The target was the Tetracyclin repressor-like C-terminal domain-containing protein from the Bacteroidota/Chlorobiota group.

Target sequence: MPAVCADAEVERAVFEAHFETVDELPPAFYDLTLEQYRMLTAATTGYEDFSFEERLASFYYILLDALGEHRAFVQATFDDRARYQSSFRTGVRSALRGLLTEDGLVPGTNQLVTGLWPVHEVLTEVTFALIRHWIRDETEDQEATTALVDKLVAFVAELVTFRGVSSGLNLAWHIVQHDSLGIGRLPIVGRLFSGT

Starting nanobody, numbered sequentially along the chain: QVQLVESGGGLVQAGGSLRLSCAASGFTSRYYEIYWYRQAPGKEREWVAAIRNSSGSTRYADSVKGRFTISRDNAKNTVYLQMNSLKPEDTAVYYCNVGRDYSILLGKEYWGQGTQVTVSA

Co-folded model of the target and the binder:
């Protein structure tokens, strides 16, 4: 057993190195940026007291900082969707899903919506659009991207933690049960949704 | 560009109080922490307190808990360190800082020039 395991590990290492030279170096870099995010958040004192807003900001800023260590490489490789995005995209989606479904961050009633697959996909696409914006950002120290991240994070946090999600669901359910507003006769249906 | 300017240092007797200020400008994000560090002559710089800009959440080193209070005035873009019950061992140059520690960062570290606090016996 020990001799066989030692031989297998040597052969496995050589095999893996061979395949890494063909297809996997760029995906490995992007996967490492996500690993760095996971390690840094695990090491951050007080992270458990961060709000959803602060955790989402932390995710974007840690990720962009890690990507920025090799900015020219990212500029050259990120748009190669066939090679460089598949495992990274899955990792980004997983991280965002974790934030969107974390107890204590997102109200439990809002998780009925934020836990849905299309929400994770939309936010994943927004994240990739943000990275593409950062790639093209010619402002000093990418300050245009920084401003965009702050606005995006604030907006997403307002949507995700909006108390009106539960109130709106209650209102919609009441209307369906009782037809309370006669929606076909109200000229301002939009105000019903903004009144929550 | 981020700029940090400390003020409010001086000479004070043991048991006295001082309030340090850190004027912080040039941030393009609200998601950062301001730290206070201090460095006594011949010693390494040590962390004292932190405040998270987005939430106002505060943290303190054990050596200053209960005596020091960090706070923020958003209208003035200024972070304060209120230091009460000062001891001679609090004598140091005090620095404010925005670090690269990955709680909420842009990959950059900024330091002020420091302000001297001297606590006489």
């Amino acid at each position: 057993m020990p001799a066989v395991c030692a031989d297998a590990e040597v052969e496995r290492a050589v095999f893996e190195a061979h395949f890494e030279t063909v297809d996997e170096l760029p995906p490995a870099f992007y996967d490492l940026t996500l690993e760095q995010y996971r390690m840094l958040t695990a090491a951050t004192t007080g992270y458990e007291d961060f709000s959803f807003e602060e955790r989402l900001a932390s995710f974007y800023y840690i990720l962009l900082d890690a990507l920025g260590e090799h900015r020219a490489f990212v500029q050259a490789t990120f748009d190669d969707r066939a090679r460089y995005q598949s495992s990274f995209r899955t990792g980004v989606r997983s991280a965002l899903r974790g934030l969107l479904t974390e107890d204590g961050l997102v109200p439990g009633t809002n998780q009925l919506v934020t836990g849905l697959w299309p929400v994770h996909e939309v936010l994943t696409e927004v994240t990739f659009a943000l990275i593409r914006h950062w790639i093209r950002d010619e402002t000093e120290d990418q300050e245009a991207t920084t401003a965009l991240v702050d606005k995006l994070v604030a907006f997403v946090a307002e949507l995700v933690t909006f108390r009106g999600v539960s109130s709106g669901l209650n209102l919609a359910w009441h209307i369906v049960q009782h037809d309370s507003l006669g929606i076909g006769r109200l000229p301002i249906v939009g105000r019903l949704f903004s009144g929550t | 560009q981020v700029q940090l300017v400390e003020s409010g240092g001086g000479l004070v007797q043991a048991g006295g109080s001082l309030r340090l200020s850190c004027a912080a400008s040039g941030f393009t994000s609200r998601y950062y922490e301001i730290y206070w560090y201090r460095q006594a002559p011949g010693k390494e710089r040590e962390w004292v307190a932190a405040i998270r800009n987005s939430s106002g959440s505060t943290r303190y080193a054990d050596s200053v808990k209960g005596r020091f209070t960090i706070s923020r005035d958003n209208a003035k873009n200024t972070v304060y360190l209120q230091m009460n019950s000062l001891k001679p061992e609090d004598t140091a140059v005090y620095y404010c800082n925005v670090g690269r520690d990955y709680s909420i960062l842009l990959g950059k570290e900024y330091w002020g020039q420091g302000t001297q606090v001297t606590v006489s016996a």

All structures and changes in binding described here were computed predictions, and none was checked by experiment.

## Step 1: Y31S and S54H

The binder with Y31S and S54H was predicted to be a far weaker hit than the parent sequence, the best design so far. In CDR1, Tyr31 had hydrogen-bonded to target Glu53 and packed against it and Ala57, Tyr61, Asp150 and Val153. In CDR2, Ser54 had hydrogen-bonded to target Glu54. The variant could not be placed reliably. Losing the aromatic ring was a plausible cause, though histidine may have contributed.

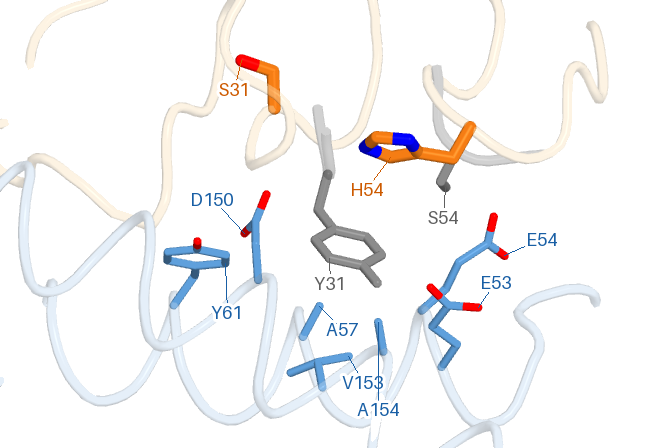
Y31S and S54H laid onto the parent pose, with old side chains gray, new ones orange and target residues, including Glu53, Glu54 and Tyr61, blue. These views use one predicted model apiece and draw its polar contacts as dashes; a bond that most other predictions lack is treated as absent in the text.

## Step 2: R52T

Assessed for target binding, the R52T variant was predicted to bind much less strongly than the parent sequence. Arg52 in CDR2 had rested on target Phe50 and formed a salt bridge with Glu54. No dependable pose emerged with the short, neutral threonine, suggesting that this parent relied on arginine's reach or charge.

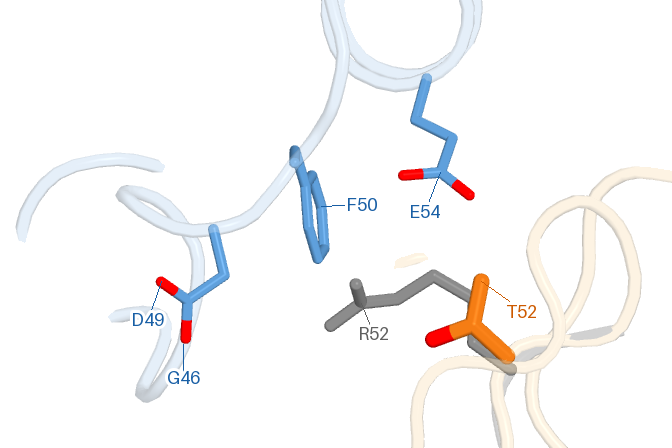
R52T beside target Phe50 and Glu54.

## Step 3: R52Y and L106V

Combining R52Y and L106V gave a large loss in predicted affinity against the parent sequence. Tyrosine could not reproduce the salt bridge to target Glu54, while valine shortened a CDR3 side chain that had touched target Tyr61. The binding mode was uncertain, and either substitution could have been responsible.

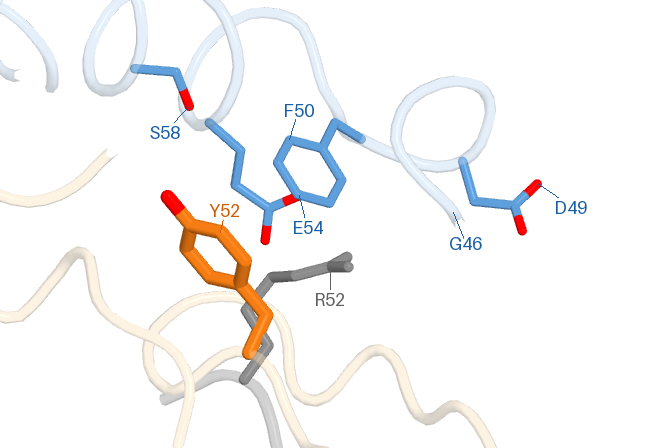
R52Y near target Phe50, Glu54 and Ser58.

## Step 4: Y31F and S55R

The variant with Y31F and S55R engaged the target far less strongly in the model than the parent sequence did. Phenylalanine lacked the hydroxyl for bonding to target Glu53, and bulky arginine replaced a CDR2 serine bonded to target Glu54. No clear pose remained, so a retained ring and an added positive charge were apparently insufficient.

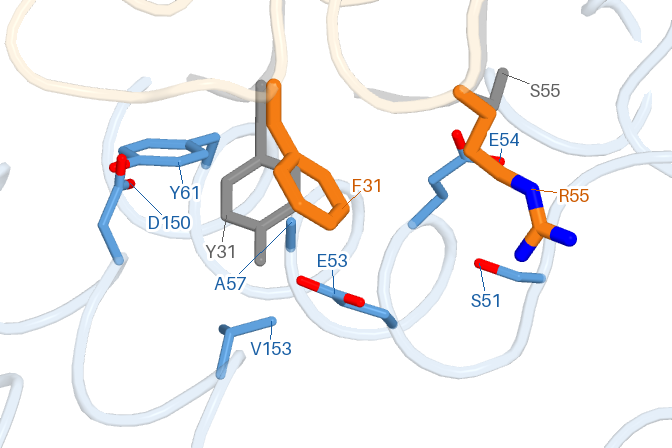
Y31F and S55R laid onto the parent pose near target Glu53, Glu54 and Tyr61.

## Step 5: S29R and Y102F

With S29R and Y102F, the nanobody was expected to be a better binder than the parent sequence, and both were carried forward. In CDR1, Ser29 had hydrogen-bonded to target Tyr61 and Asp150. Arg29 instead lay against target Tyr61 and Thr146 and formed a salt bridge with Asp65. In CDR3, Tyr102 had only grazed the target, whereas Phe102 packed against its Phe50 and Glu54.

The pose shifted, giving binder Arg30 a backbone hydrogen bond to target Tyr61 and costing Ser55 its bond to target Glu54. Charge pairing and aromatic packing could each have helped.

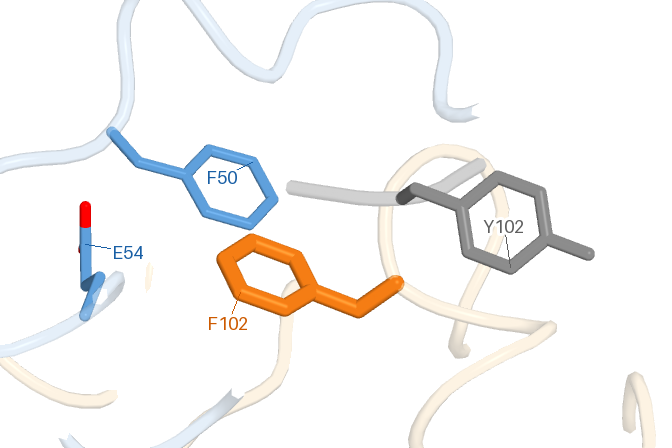
Y102F beside target Phe50 and Glu54, with the old binder laid onto the new pose.

## Step 6: L105K

The binder with L105K was a stronger predicted hit than the parent sequence and replaced it. Leu105 in CDR3 had contacted target Ser58, and after a shift in pose Lys105 lay against target Asp65. A positive side chain probably suited this acidic patch, although no salt bridge was seen for it.

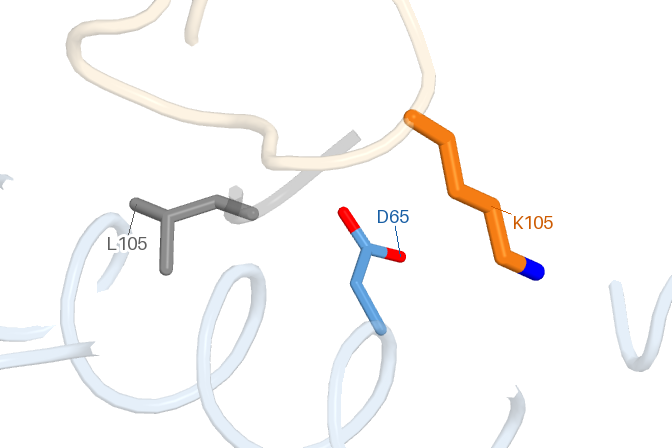
L105K beside target Asp65, with the old binder laid onto the new pose.

## Step 7: I104H

Target binding was computed to be weaker for the I104H variant than for the parent sequence. Ile104 in CDR3 had nestled against target Gln36, Ile62, Asp65 and Ala66, with a backbone hydrogen bond to Asp65. Histidine merely brushed Asp65. Its flat, polar ring seemed a poorer match for this partly hydrophobic surface.

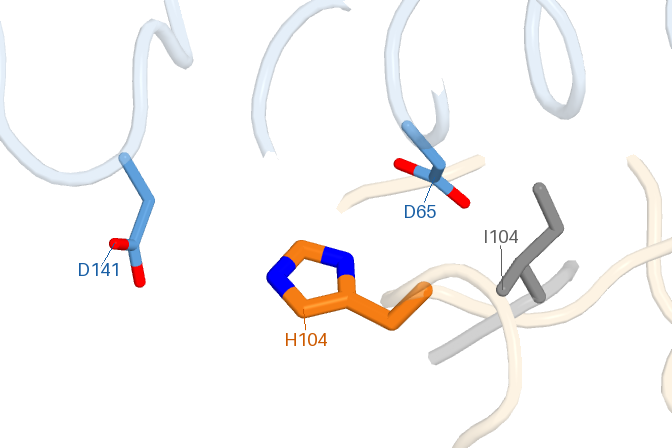
I104H with target Asp65 and Asp141, the old binder laid onto the new pose.

## Step 8: R59T

R59T brought a loss in predicted affinity relative to the parent sequence. Arg59 in CDR2 had reached a target loop, hydrogen-bonding to the Thr45 backbone and touching Gly46. Threonine made no lasting contact, probably because it was too short to span the gap.

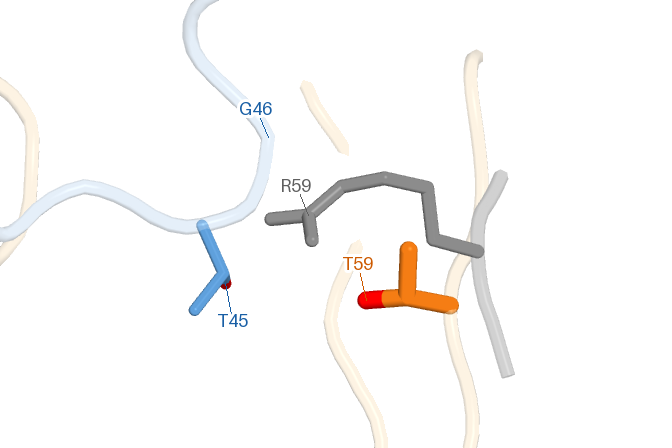
R59T with target Thr45 and Gly46.

## Step 9: R52T and G107S

The variant with R52T and G107S was predicted to engage the target more strongly than the parent sequence did, and both were kept. Thr52 still packed against target Phe50 and Glu54, and a hydrogen bond to Glu54 replaced the salt bridge. CDR3 position 107 made no stable contact before or after. Binder Ser55 gained a backbone hydrogen bond to target Glu54, while binder Arg30 lost its salt bridge to target Glu53.

R52T alone had been very damaging in step 2. The intervening substitutions may have positioned CDR2 to suit a shorter residue, or Ser107 may have helped indirectly by restraining CDR3.

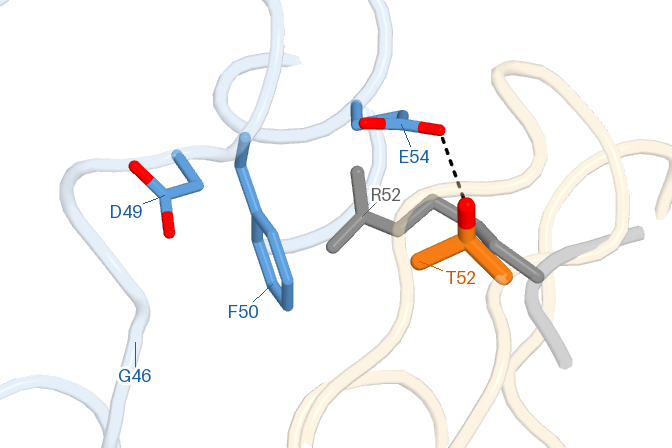
R52T among target Asp49, Phe50 and Glu54.

## Step 10: T28Q and Y31K

T28Q with Y31K was expected to make a far poorer binder than the parent sequence. Thr28 in CDR1 had touched target Glu143, and Tyr31 had held target Glu53, Ala57, Tyr61 and Val153. The variant had no trustworthy pose. Despite the nearby acids, lysine probably could not replace the ring's packing, though glutamine's effect was not isolated.

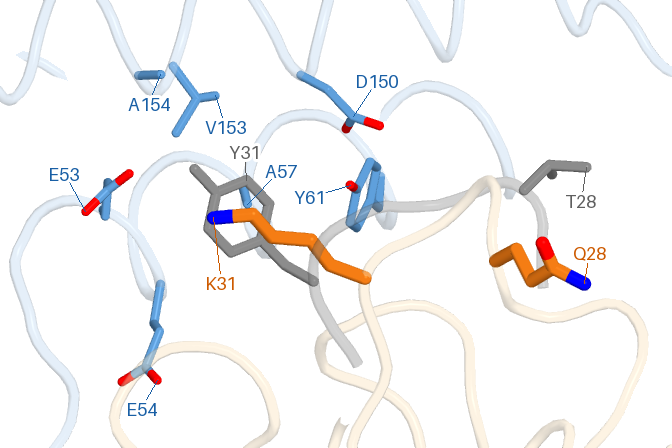
Y31K and T28Q laid onto the parent pose, with target Glu53, Tyr61 and Asp150.

## Step 11: Y31G and D101A

Y31G with D101A led to a steep fall in predicted affinity from the parent sequence. Glycine removed the Tyr31 side chain entirely. Alanine trimmed Asp101 in CDR3, which had contacted target Thr44 and Phe50 and made a backbone hydrogen bond to Ser58. Without a reliable pose, lost packing was only a likely explanation.

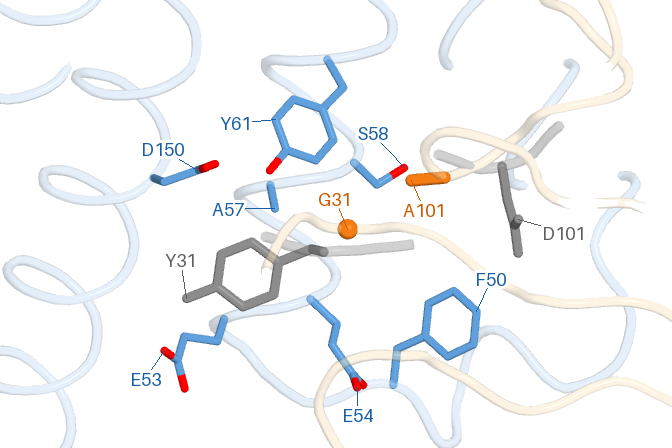
Y31G and D101A laid onto the parent pose near target Phe50, Glu53, Ser58 and Tyr61.

## Step 12: R29Y

The binder with R29Y was a far weaker predicted hit than the parent sequence. Tyrosine gave up the salt bridge to target Asp65 and only skimmed Tyr61, Thr146 and Asp150. The pose moved, and binder Arg30 regained its salt bridge to target Glu53 but lost its backbone bond to Tyr61. Since serine had also been accommodated at position 29, the rigid ring may have mattered alongside the lost charge.

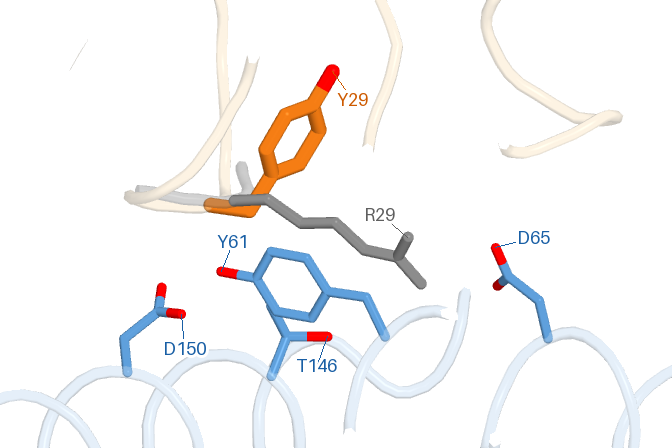
R29Y with target Tyr61, Asp65, Thr146 and Asp150.

## Step 13: T28I and I104L

When assessed with T28I and I104L, the nanobody was predicted to bind much less strongly than the parent sequence. Ile28 kept target Glu143 and added Thr146. Leu104 left target Gln36 and Asp65 for a patch including Thr44, Tyr47 and Phe50. In the shifted pose, binder Glu33 and Thr52 lost contact with target Phe50, and Thr52 lost its hydrogen bond to Glu54. The new packing apparently came at the expense of more useful contacts.

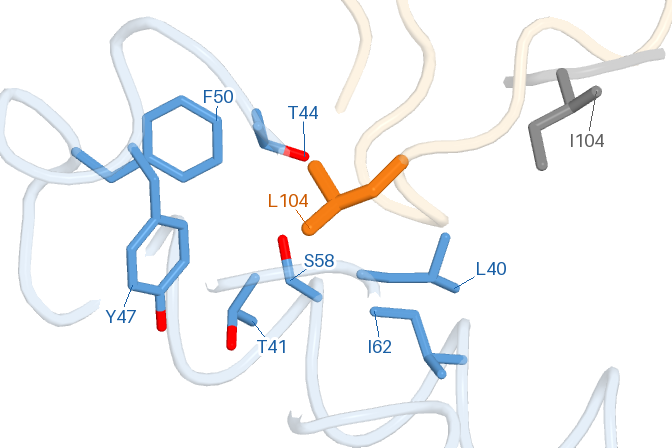
I104L among target Leu40, Tyr47, Phe50 and Ile62, with the old binder laid onto the new pose.

## Step 14: Y31K and R100G

Y31K with R100G produced a large predicted affinity loss against the parent sequence. Lysine again replaced the Tyr31 ring, while glycine removed a CDR3 side chain that had leaned on target Leu40 and may have loosened the loop. No convincing pose was found, and the two effects could not be separated.

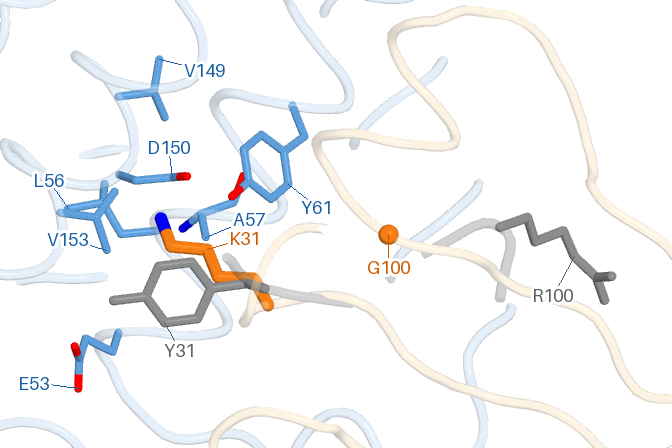
Y31K and R100G laid onto the parent pose, with target Glu53, Ala57 and Tyr61.

## Step 15: D101G and I104L

The variant with D101G and I104L was modelled as engaging the target about as strongly as the parent sequence did, and was not carried forward. Gly101 kept the backbone hydrogen bond to target Ser58 but lost the packing on Thr44 and Phe50. Leu104 only lightly touched target Gln36 and Leu40. These thinner contacts did not explain the tie, but leucine at 104 was evidently tolerable in some settings.

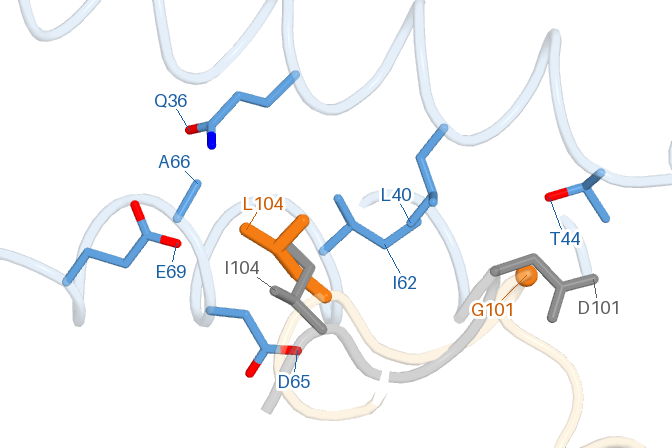
I104L and D101G with target Gln36, Leu40, Thr44 and Asp65.

## Step 16: Y31W

With Y31W, the nanobody was expected to be a far poorer binder than the parent sequence. Tyr31 had fitted among target Glu53, Ala57, Tyr61 and Val153, whereas tryptophan yielded no credible pose. This single substitution suggested that aromatic character was not enough, and that tyrosine's size, its hydroxyl or both mattered.

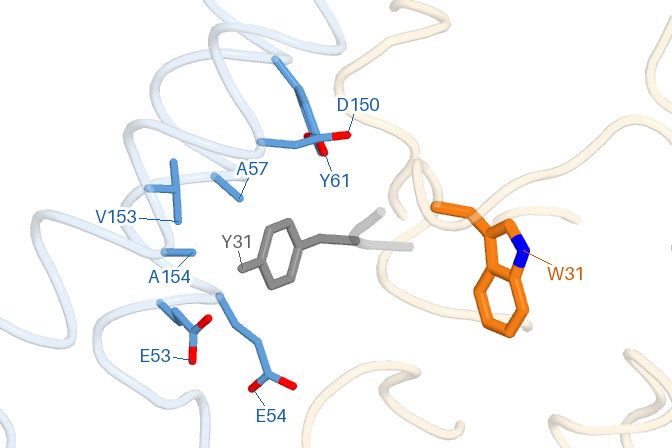
Y31W laid onto the parent pose among target Glu53, Ala57, Tyr61 and Val153.

## What the predictions favored

The best design came from step 9 and carried S29R, R52T, Y102F, L105K and G107S. It was predicted to bind far better than the starting nanobody, with a confidently modelled interface.

Final sequence: QVQLVESGGGLVQAGGSLRLSCAASGFTRRYYEIYWYRQAPGKEREWVAAITNSSGSTRYADSVKGRFTISRDNAKNTVYLQMNSLKPEDTAVYYCNVGRDFSIKLSKEYWGQGTQVTVSA

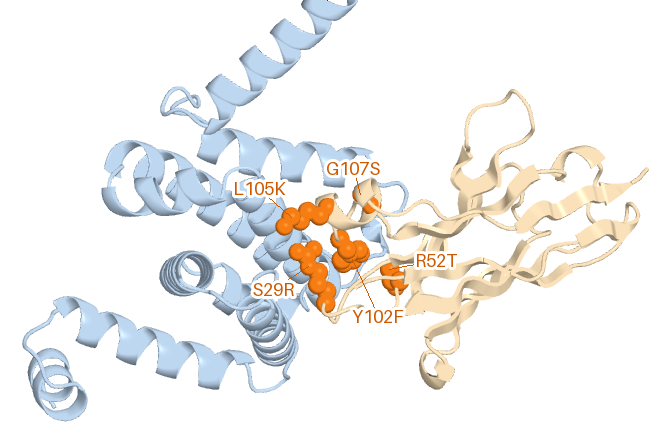
The final complex, with the target pale blue, the binder pale orange and side chains that differ from the start as orange spheres.

The predictions favored a binder that packed closely around target Phe50 and Tyr61 while offering hydrogen bonds and positive charge to the surrounding acids. In CDR1, this meant tyrosine at 31, bonded to target Glu53, and arginine at 29, paired with target Asp65. In CDR2, small hydroxyl-bearing residues at 52, 54 and 55 surrounded target Glu54, although Thr52 was favored only in the later background and alongside Ser107. Position 59 appeared to need arginine's reach to the target loop at Thr45.

In CDR3, the favored residues were isoleucine at 104 against target Leu40 and Ile62, lysine at 105, and phenylalanine at 102 against target Phe50 and Tyr61. Lys105 helped on its own but kept no steady contact in the final complex, and Phe102 was never tested apart from Arg29.

The predictions argued most consistently against replacing binder Tyr31, since every variant lacking it fared far worse, though only tryptophan was tested alone. They also disfavored tyrosine at 29, threonine at 59, histidine at 104, and new packing that drew CDR2 away from target Phe50 and Glu54.